# Side-chain changes in a minibinder against an extradiol dioxygenase domain protein

The target was a protein from leotiomyceta containing an extradiol ring-cleavage dioxygenase class III subunit B domain. The site centred on a strand near its N-terminus, together with the neighbouring loops and helices.

Target sequence: MASKAPVYFFSHGGPDVQYNTRHPAYPVLQNIGKEITQKVKPKAVVVFSGHWEGEPNTVLINKAEHTDLIYDFYGFPPEFYKAQYPNRGDPDLAFKIMSLLDSAGIKSKGVTRGLDHGVWSGFHVAFHPEQNTLNVPIVQVSLYMSEDPDKHYRLGQAVSSLRDEGIVIIGAGMSVHNLRDYMLSRDKSDPMPYSVSFDEALKEAVEAPPAERQVRMAEAARRPDARQAHPVGFPEVFGQDT

Starting binder, 64 residues: MLTLREALRALAARGALPPAMIALDADGEEVEVRLTESSRDEDGNRAYVYRSEDGSLRYVFATF

Predicted starting complex, target first:
Amino acid sequence: MASKAPVYFFSHGGPDVQYNTRHPAYPVLQNIGKEITQKVKPKAVVVFSGHWEGEPNTVLINKAEHTDLIYDFYGFPPEFYKAQYPNRGDPDLAFKIMSLLDSAGIKSKGVTRGLDHGVWSGFHVAFHPEQNTLNVPIVQVSLYMSEDPDKHYRLGQAVSSLRDEGIVIIGAGMSVHNLRDYMLSRDKSDPMPYSVSFDEALKEAVEAPPAERQVRMAEAARRPDARQAHPVGFPEVFGQDT
Amino acid sequence: MLTLREALRALAARGALPPAMIALDADGEEVEVRLTESSRDEDGNRAYVYRSEDGSLRYVFATF
């Protein structure tokens, strides 16, 4: 039986995505949102936001039943600070998540916090409050304040059983800080070869079977043209908010 | 650190997205995911979707 709810990863940029209707991600988010509301029909959504890092060794969970938005950005036009997104939490689900984390040896704390823009901006597109209402609870869970991919993989594993209960897990608003210095410049670079052989090594590593992937990622990361690259492992994929 | 998402973004920027990959789902089981949607605009903004055949794992990626 295919009753296990899917896991979704949304990487859609900053708070302006809901206003940038020409961006190719906009119709993609709309379609995915309709898939979730019309086909998956979850009882609740658990969301990990890339804009909410808890503590180095402790995960934070929003246990509030009623949450507002927080506007965790600056330098945007005034209308961005007036954005609204109707939503509600679920304290019982939040406590259940804390129990699951405890069973996995993961420290957690319940807190009261508003929904950050890493979540509400994309959700406004995917689950538009008038055009495609989600109408189920949303419980935010923080990431660790850590770049350790194993910790994030274990975090995702710990809550995976919620998918058997009709709960969709979404990783939203993820950023990639460790490589942005070099990889962002590639969007503006000439079509040149220092990236080509590294790109081929990455492609081979990504396409390899999981058993071989760690080795091939390590090989790619050691290439002179990779310099700052590190292996992209499969534990990072599931625990990736990213 | 280089994550799978970062690797895919880098490959996408150079037009080298793989048409398929083998991923592990939340239960640690191998699942093939395929590129099902890809688009970009004239400013270089992009969106990509990889999906498993059973629908259990999905990625949505965009660049600005």
């Amino acid at each position: 039986m295919a009753s296990k709810a899917p896991v979704y990863f949304f990487s859609h940029g900053g708070p302006d995505v809901q206003y940038n209707t020409r961006h190719p991600a906009y119709p993609v988010l709309q379609n995915i949102g309709k898939e979730i509301t019309q086909k998956v029909k979850p009882k609740a959504v658990v969301v990990f936001s890339g804009h909410w890092e808890g503590e180095p060794n402790t995960v934070l969970i929003n246990k509030a039943e009623h949450t507002d938005l927080i506007y965790d950005f600056y330098g945007f036009p005034p209308e961005f600070y007036k954005a609204q997104y109707p939503n509600r939490g679920d304290p019982d689900l939040a406590f259940k998540i804390m129990s699951l984390l405890d069973s996995a040896g993961i420290k957690s704390k319940g807190v009261t916090r508003g929904l950050d823009h890493g979540v509400w901006s994309g959700f406004h597109v995917a689950f538009h409050p008038e055009q495609n209402t989600l109408n189920v609870p949303i419980v935010q869970v923080s990431l660790y304040m850590s770049e350790d991919p194993d910790k994030h993989y274990r975090l995702g594993q710990a809550v995976s059983s919620l998918r058997d209960e009709g709960i969709v897990i979404i990783g939203a608003g993820m950023s990639v800080h460790n490589l942005r210095d070099y990889m962002l410049s590639r969007d503006k670079s000439d079509p040149m070869p220092y990236s080509v052989s590294f790109d081929e090594a990455l492609k081979e590593a990504v396409e390899a079977p999981p058993a071989e992937r760690q080795v091939r990622m390590a090989e790619a990361a050691r290439r002179p043209d990779a310099r700052q690259a590190h292996p992209v492992g499969f534990p990072e994929v599931f625990g990736q908010d990213t | 650190m280089l994550t799978l998402r970062e690797a895919l973004r880098a490959l996408a920027a150079r037009g080298a997205l793989p048409p398929a990959m083998i991923a592990l789902d939340a239960d640690g089981e191998e699942v093939e995911v395929r590129l099902t949607e890809s688009s970009r605009d004239e400013d270089g903004n992009r969106a990509y979707v990889y999906r498993s055949e059973d629908g259990s794992l999905r990625y949505v990626f965009a660049t600005f």

Nothing was measured in the laboratory: every structure was predicted, and every effect was judged from the computed interface. Each mutant was compared with its parent, the best design up to that point, and its changes were carried forward only where stated.

In the starting model, binder strand 4 paired with target V7, F9 and S11 through backbone hydrogen bonds. Helix 1 and strand 1 lay against the target region around D199 to P210.

## Helix 1 and the start of strand 1

Against the target, the R14M form was predicted to perform worse than the parent. In helix 1, binder R14 had formed a salt bridge with target D199 and a hydrogen bond to the backbone of target M192. The mutant could not be placed reliably, possibly because methionine has neither the charge nor the donor groups for these interactions.

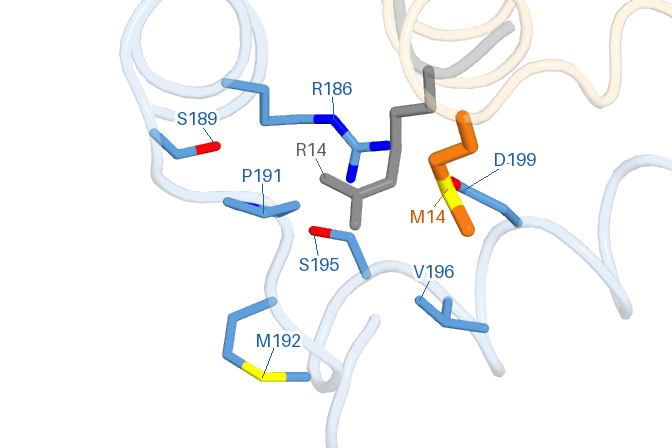
R14M is overlaid on the parent's pose, with the old side chain gray, the new one orange and target residues, including M192 and D199, blue. Here and below, any dashes link polar atoms that lie close in one sampled model; the text counts only contacts that most of the models share.

In mutant A20K, predicted binding was preserved. The pose shifted, but lysine at this strand 1 position only grazed target E207, as alanine had, and the opposite charges formed no salt bridge.

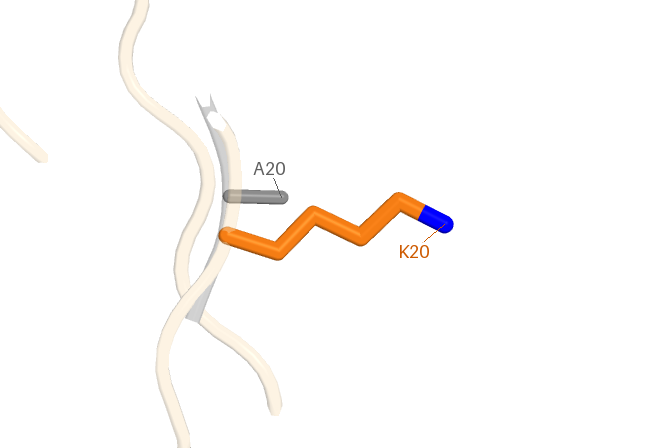
A20K is shown with no target residue near enough to be drawn.

E6D appeared inconsequential for modelled binding. The change shortened a helix 1 side chain while keeping its charge, and neither form made lasting contact with the target.

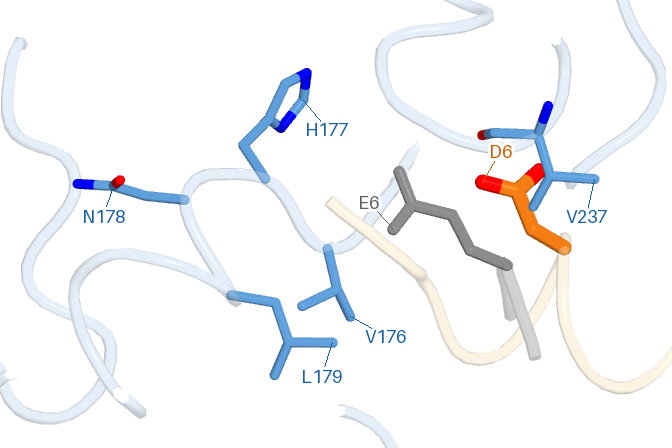
E6D is shown with target V176, H177, N178 and L179.

## Strands 2 and 3 beside target P24

The R46S form was predicted to outperform the parent and took its place. Both arginine and serine at this strand 3 position only brushed target H23 and P24. The binder shifted, however, bringing its T3 against target H177, its L4 against target V176 and its A47 against target V28. Removing a long, charged side chain may have helped indirectly by allowing this seating.

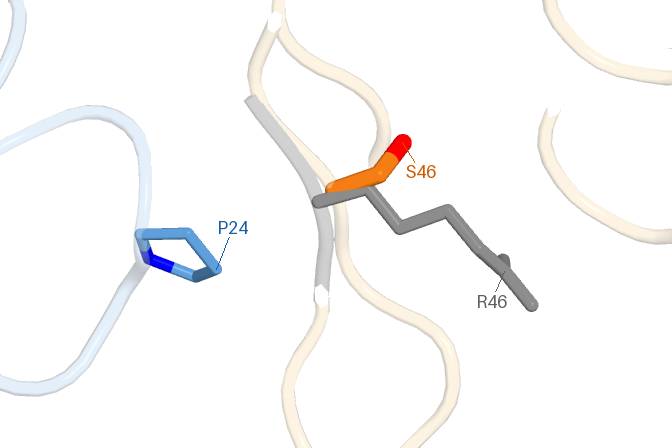
R46S is shown near target P24, with the earlier binder overlaid on the new pose.

In mutant S39F, predicted binding was diminished. On strand 2, serine had lightly touched target P24, whereas phenylalanine rested on target V28. The pose shifted, and binder R5 gained a salt bridge with target D241, but binder T3, L4 and M21 lost their respective contacts with target H177, V176 and M183. These losses may have outweighed the new contacts.

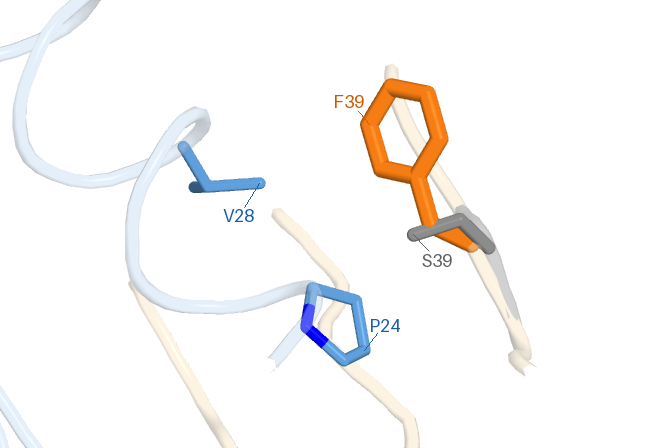
S39F is shown with target P24 and V28, with the parent overlaid on the new pose.

D41M appeared detrimental to predicted binding. Methionine at this strand 2 position lay against target P24, as aspartate had, so its greater hydrophobicity brought no new partner. The binder again moved off target H177, V176 and M183, which may account for the decline.

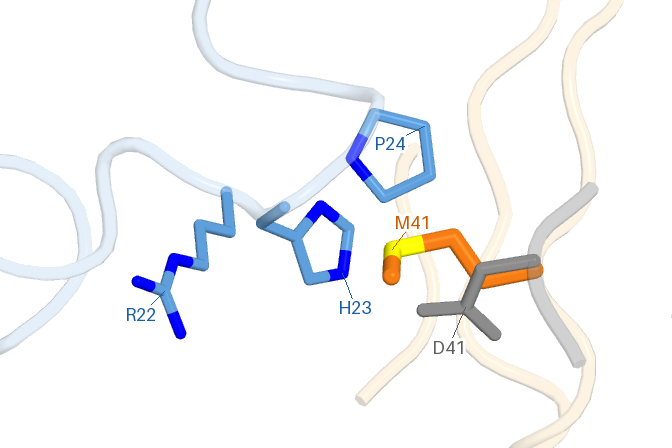
D41M is shown with target R22, H23 and P24, with the parent overlaid on the new pose.

## Helix 1 and strand 1 near target M183

The L4F form was computed to perform on a par with the parent. In helix 1, leucine had contacted target V176 and M183, while the larger phenylalanine met target V206, R213 and M217 in a shifted pose. Other binder residues gained contacts with target Y194, V206 and E207 and lost those with H177 and M183, suggesting an even trade between surfaces.

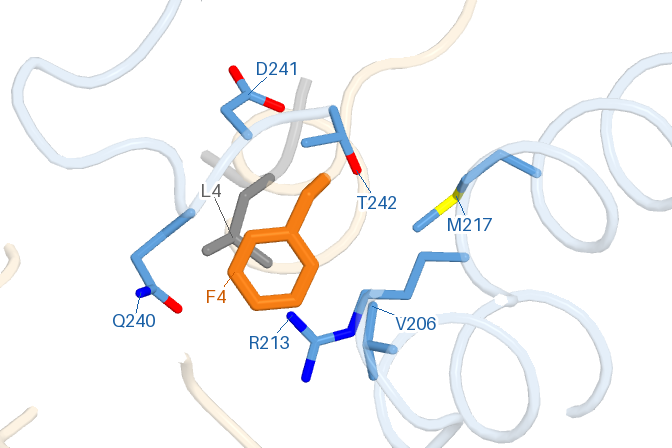
L4F is shown with target V206, R213 and M217, with the parent overlaid on the new pose.

Mutant A23V retained the parent's level of predicted binding. Alanine on strand 1 had rested against target M183, whereas valine found no steady partner. As the pose shifted, binder P18 gained target K203 and binder T3 lost target H177. The alanine contact therefore seemed dispensable.

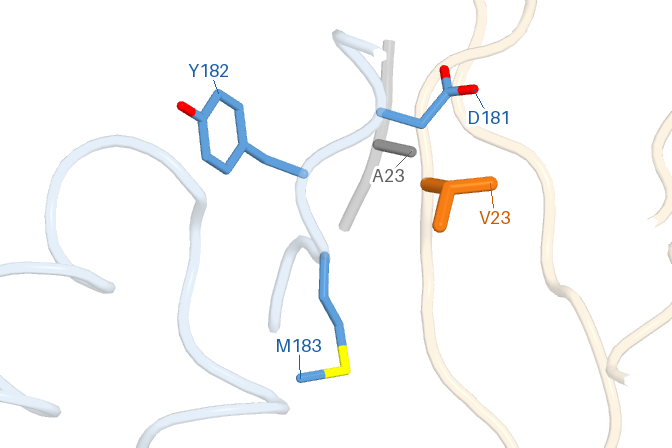
A23V is shown with target D181, Y182 and M183.

## Strand 4 and the C-terminus

R58E appeared strongly detrimental to predicted binding. On strand 4, binder R58 had made backbone hydrogen bonds with target V7 and F9, lain against target P6 and Y8, and formed a salt bridge with target E35. No reliable pose emerged for the mutant. Reversing the charge plausibly introduced repulsion from E35 directly beside the paired strands.

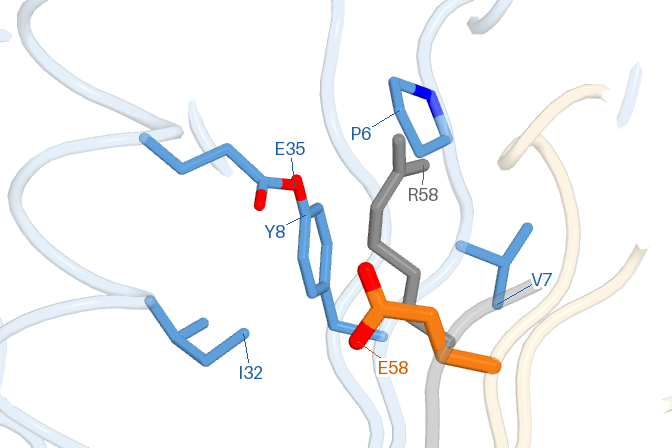
R58E is overlaid on the parent's pose beside target P6, V7, Y8, I32 and E35.

The E42L+T63V+F64Q form was predicted to fare worse than the parent. Binder loop position 42 had no steady contact in either form. On strand 4, T63V exchanged a backbone hydrogen bond to target H23 for packing against target H12. The terminal phenylalanine had covered target G13, V17 and H23, but glutamine only skimmed H23. The binder also shifted, gaining contacts with target V206, E207 and P210 while losing those with H177 and M183. Loss of the aromatic ring may have contributed, although no change was tested alone.

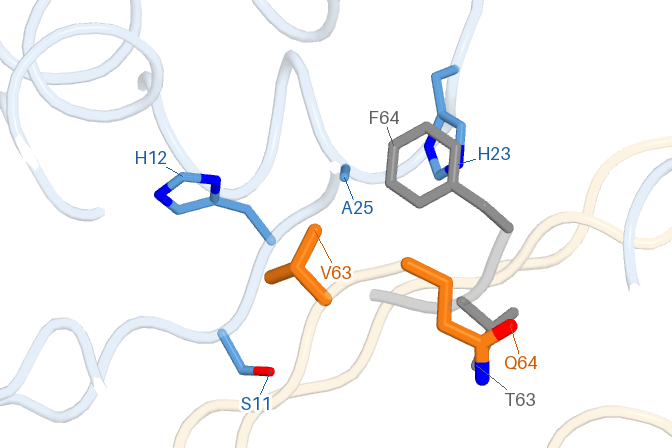
T63V+F64Q is shown with target S11, H12, H23 and A25, with the parent overlaid on the new pose.

## Helix 1 and strand 2 on either side of the paired strands

In mutant R5F, predicted binding was greatly enhanced, and this design became the parent. Arginine in helix 1 had made only marginal contact with target S11 and V176, whereas phenylalanine settled against target F9, S11 and M174. In the shifted pose, binder R9 hydrogen-bonded to target S11 and binder L2 met target L179. The ring probably suited the nonpolar surface of target F9 and M174 better than a charged group did, enough to offset the loss of the earlier contacts made by binder T3, L4 and M21.

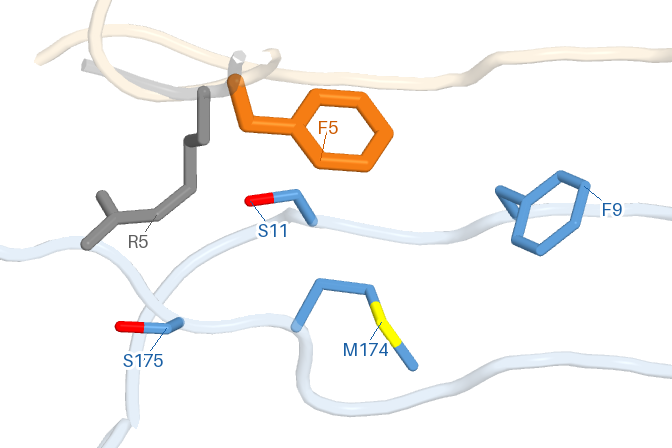
R5F is shown with target F9, S11, M174 and S175, with the earlier binder overlaid on the new pose.

S39R appeared to make little difference to modelled binding. Serine on strand 2 had scarcely reached target P24, while the longer arginine lay along target P27 and V28. This added contact brought no evident advantage.

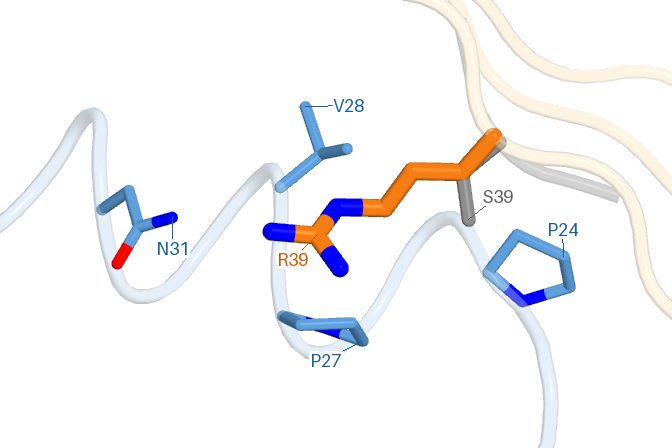
S39R is shown with target P24, P27, V28 and N31.

The S39A form was predicted to match the parent. Alanine lightly touched target P24 and V28, binder V49 gained target I32, and binder L2 lost target L179. The serine hydroxyl thus seemed unnecessary.

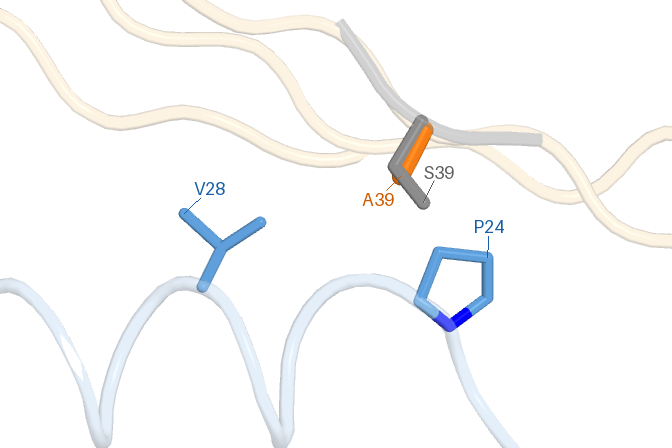
S39A is shown with target P24 and V28.

## The loop leading into strand 4

In mutant G55V, predicted binding was sharply diminished. Both residues only grazed target P6, so local contacts did not explain the result. In the shifted pose, binder F5 lost target F9 and gained S175, binder R9 lost its bond to the backbone of target S11, and binder L2 left target L179. A β-branched side chain may have strained the loop and unsettled the binder's seating.

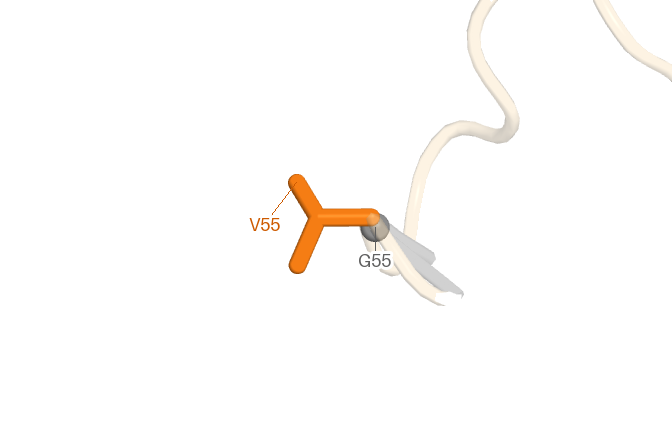
G55V is shown with no target residue near enough to be drawn.

A20S+G55E+R58V appeared beneficial to predicted binding and was carried forward. On strand 1, serine gave up alanine's faint contact with target E207. In the loop, where glycine had grazed target P6, glutamate sat near target E35, a normally unfavorable pairing of like charges. Binder V58 kept the backbone bonds to target V7 and F9 and the contact with Y8, but lost the P6 contact and the E35 salt bridge. Binder R9 also lost contact with target V176.

These contacts did not explain the gain. Valine's preference for strands may have helped, but no single change could be credited. The mutant did indicate that, in this combination, neither glycine at position 55 nor a salt bridge from position 58 was required.

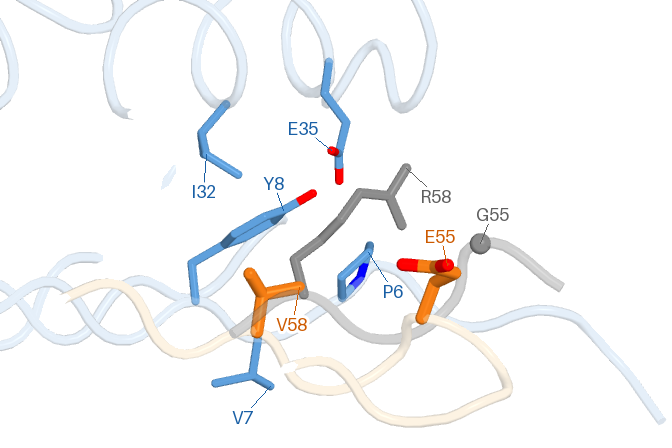
G55E+R58V is shown with target P6, V7, Y8, I32 and E35.

## The interface as a whole

The best design carried R5F+A20S+R46S+G55E+R58V. It ranked far above the start in predicted binding, and its interface was modelled with confidence.

Final sequence: MLTLFEALRALAARGALPPSMIALDADGEEVEVRLTESSRDEDGNSAYVYRSEDESLVYVFATF

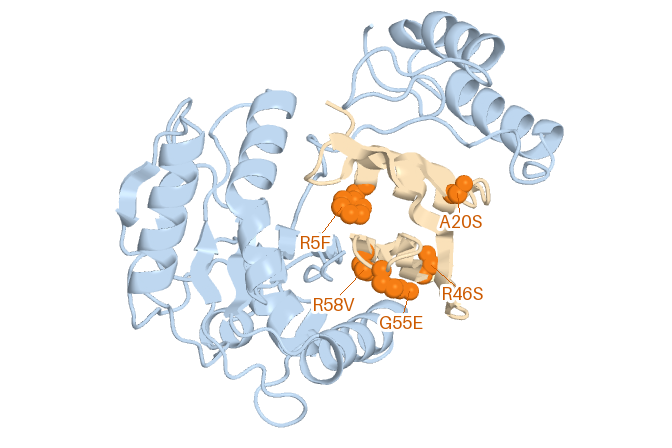
The final complex is shown with the target pale blue, the binder pale orange and the side chains that differ from the start as orange spheres.

The predictions favored a binder whose positions 56, 58, 60 and 62 paired through the backbone with target V7, F9 and S11. Valine or arginine served at position 58, against target Y8, while binder V60 covered target F10 and I32. The clearest preference was for phenylalanine over arginine at position 5, against target F9 and M174, accompanied by hydrogen bonds from binder R9 to target S11. Small, neutral serine was preferred to arginine at position 46, and no replacement at position 39 helped.

The predictions also favored keeping binder D41 beside target P24 and, less certainly, T63 and the aromatic F64 beside target H23. They argued against glutamate at position 58, valine at position 55 and, in the parents where they were tested, phenylalanine at position 39 and methionine at position 14.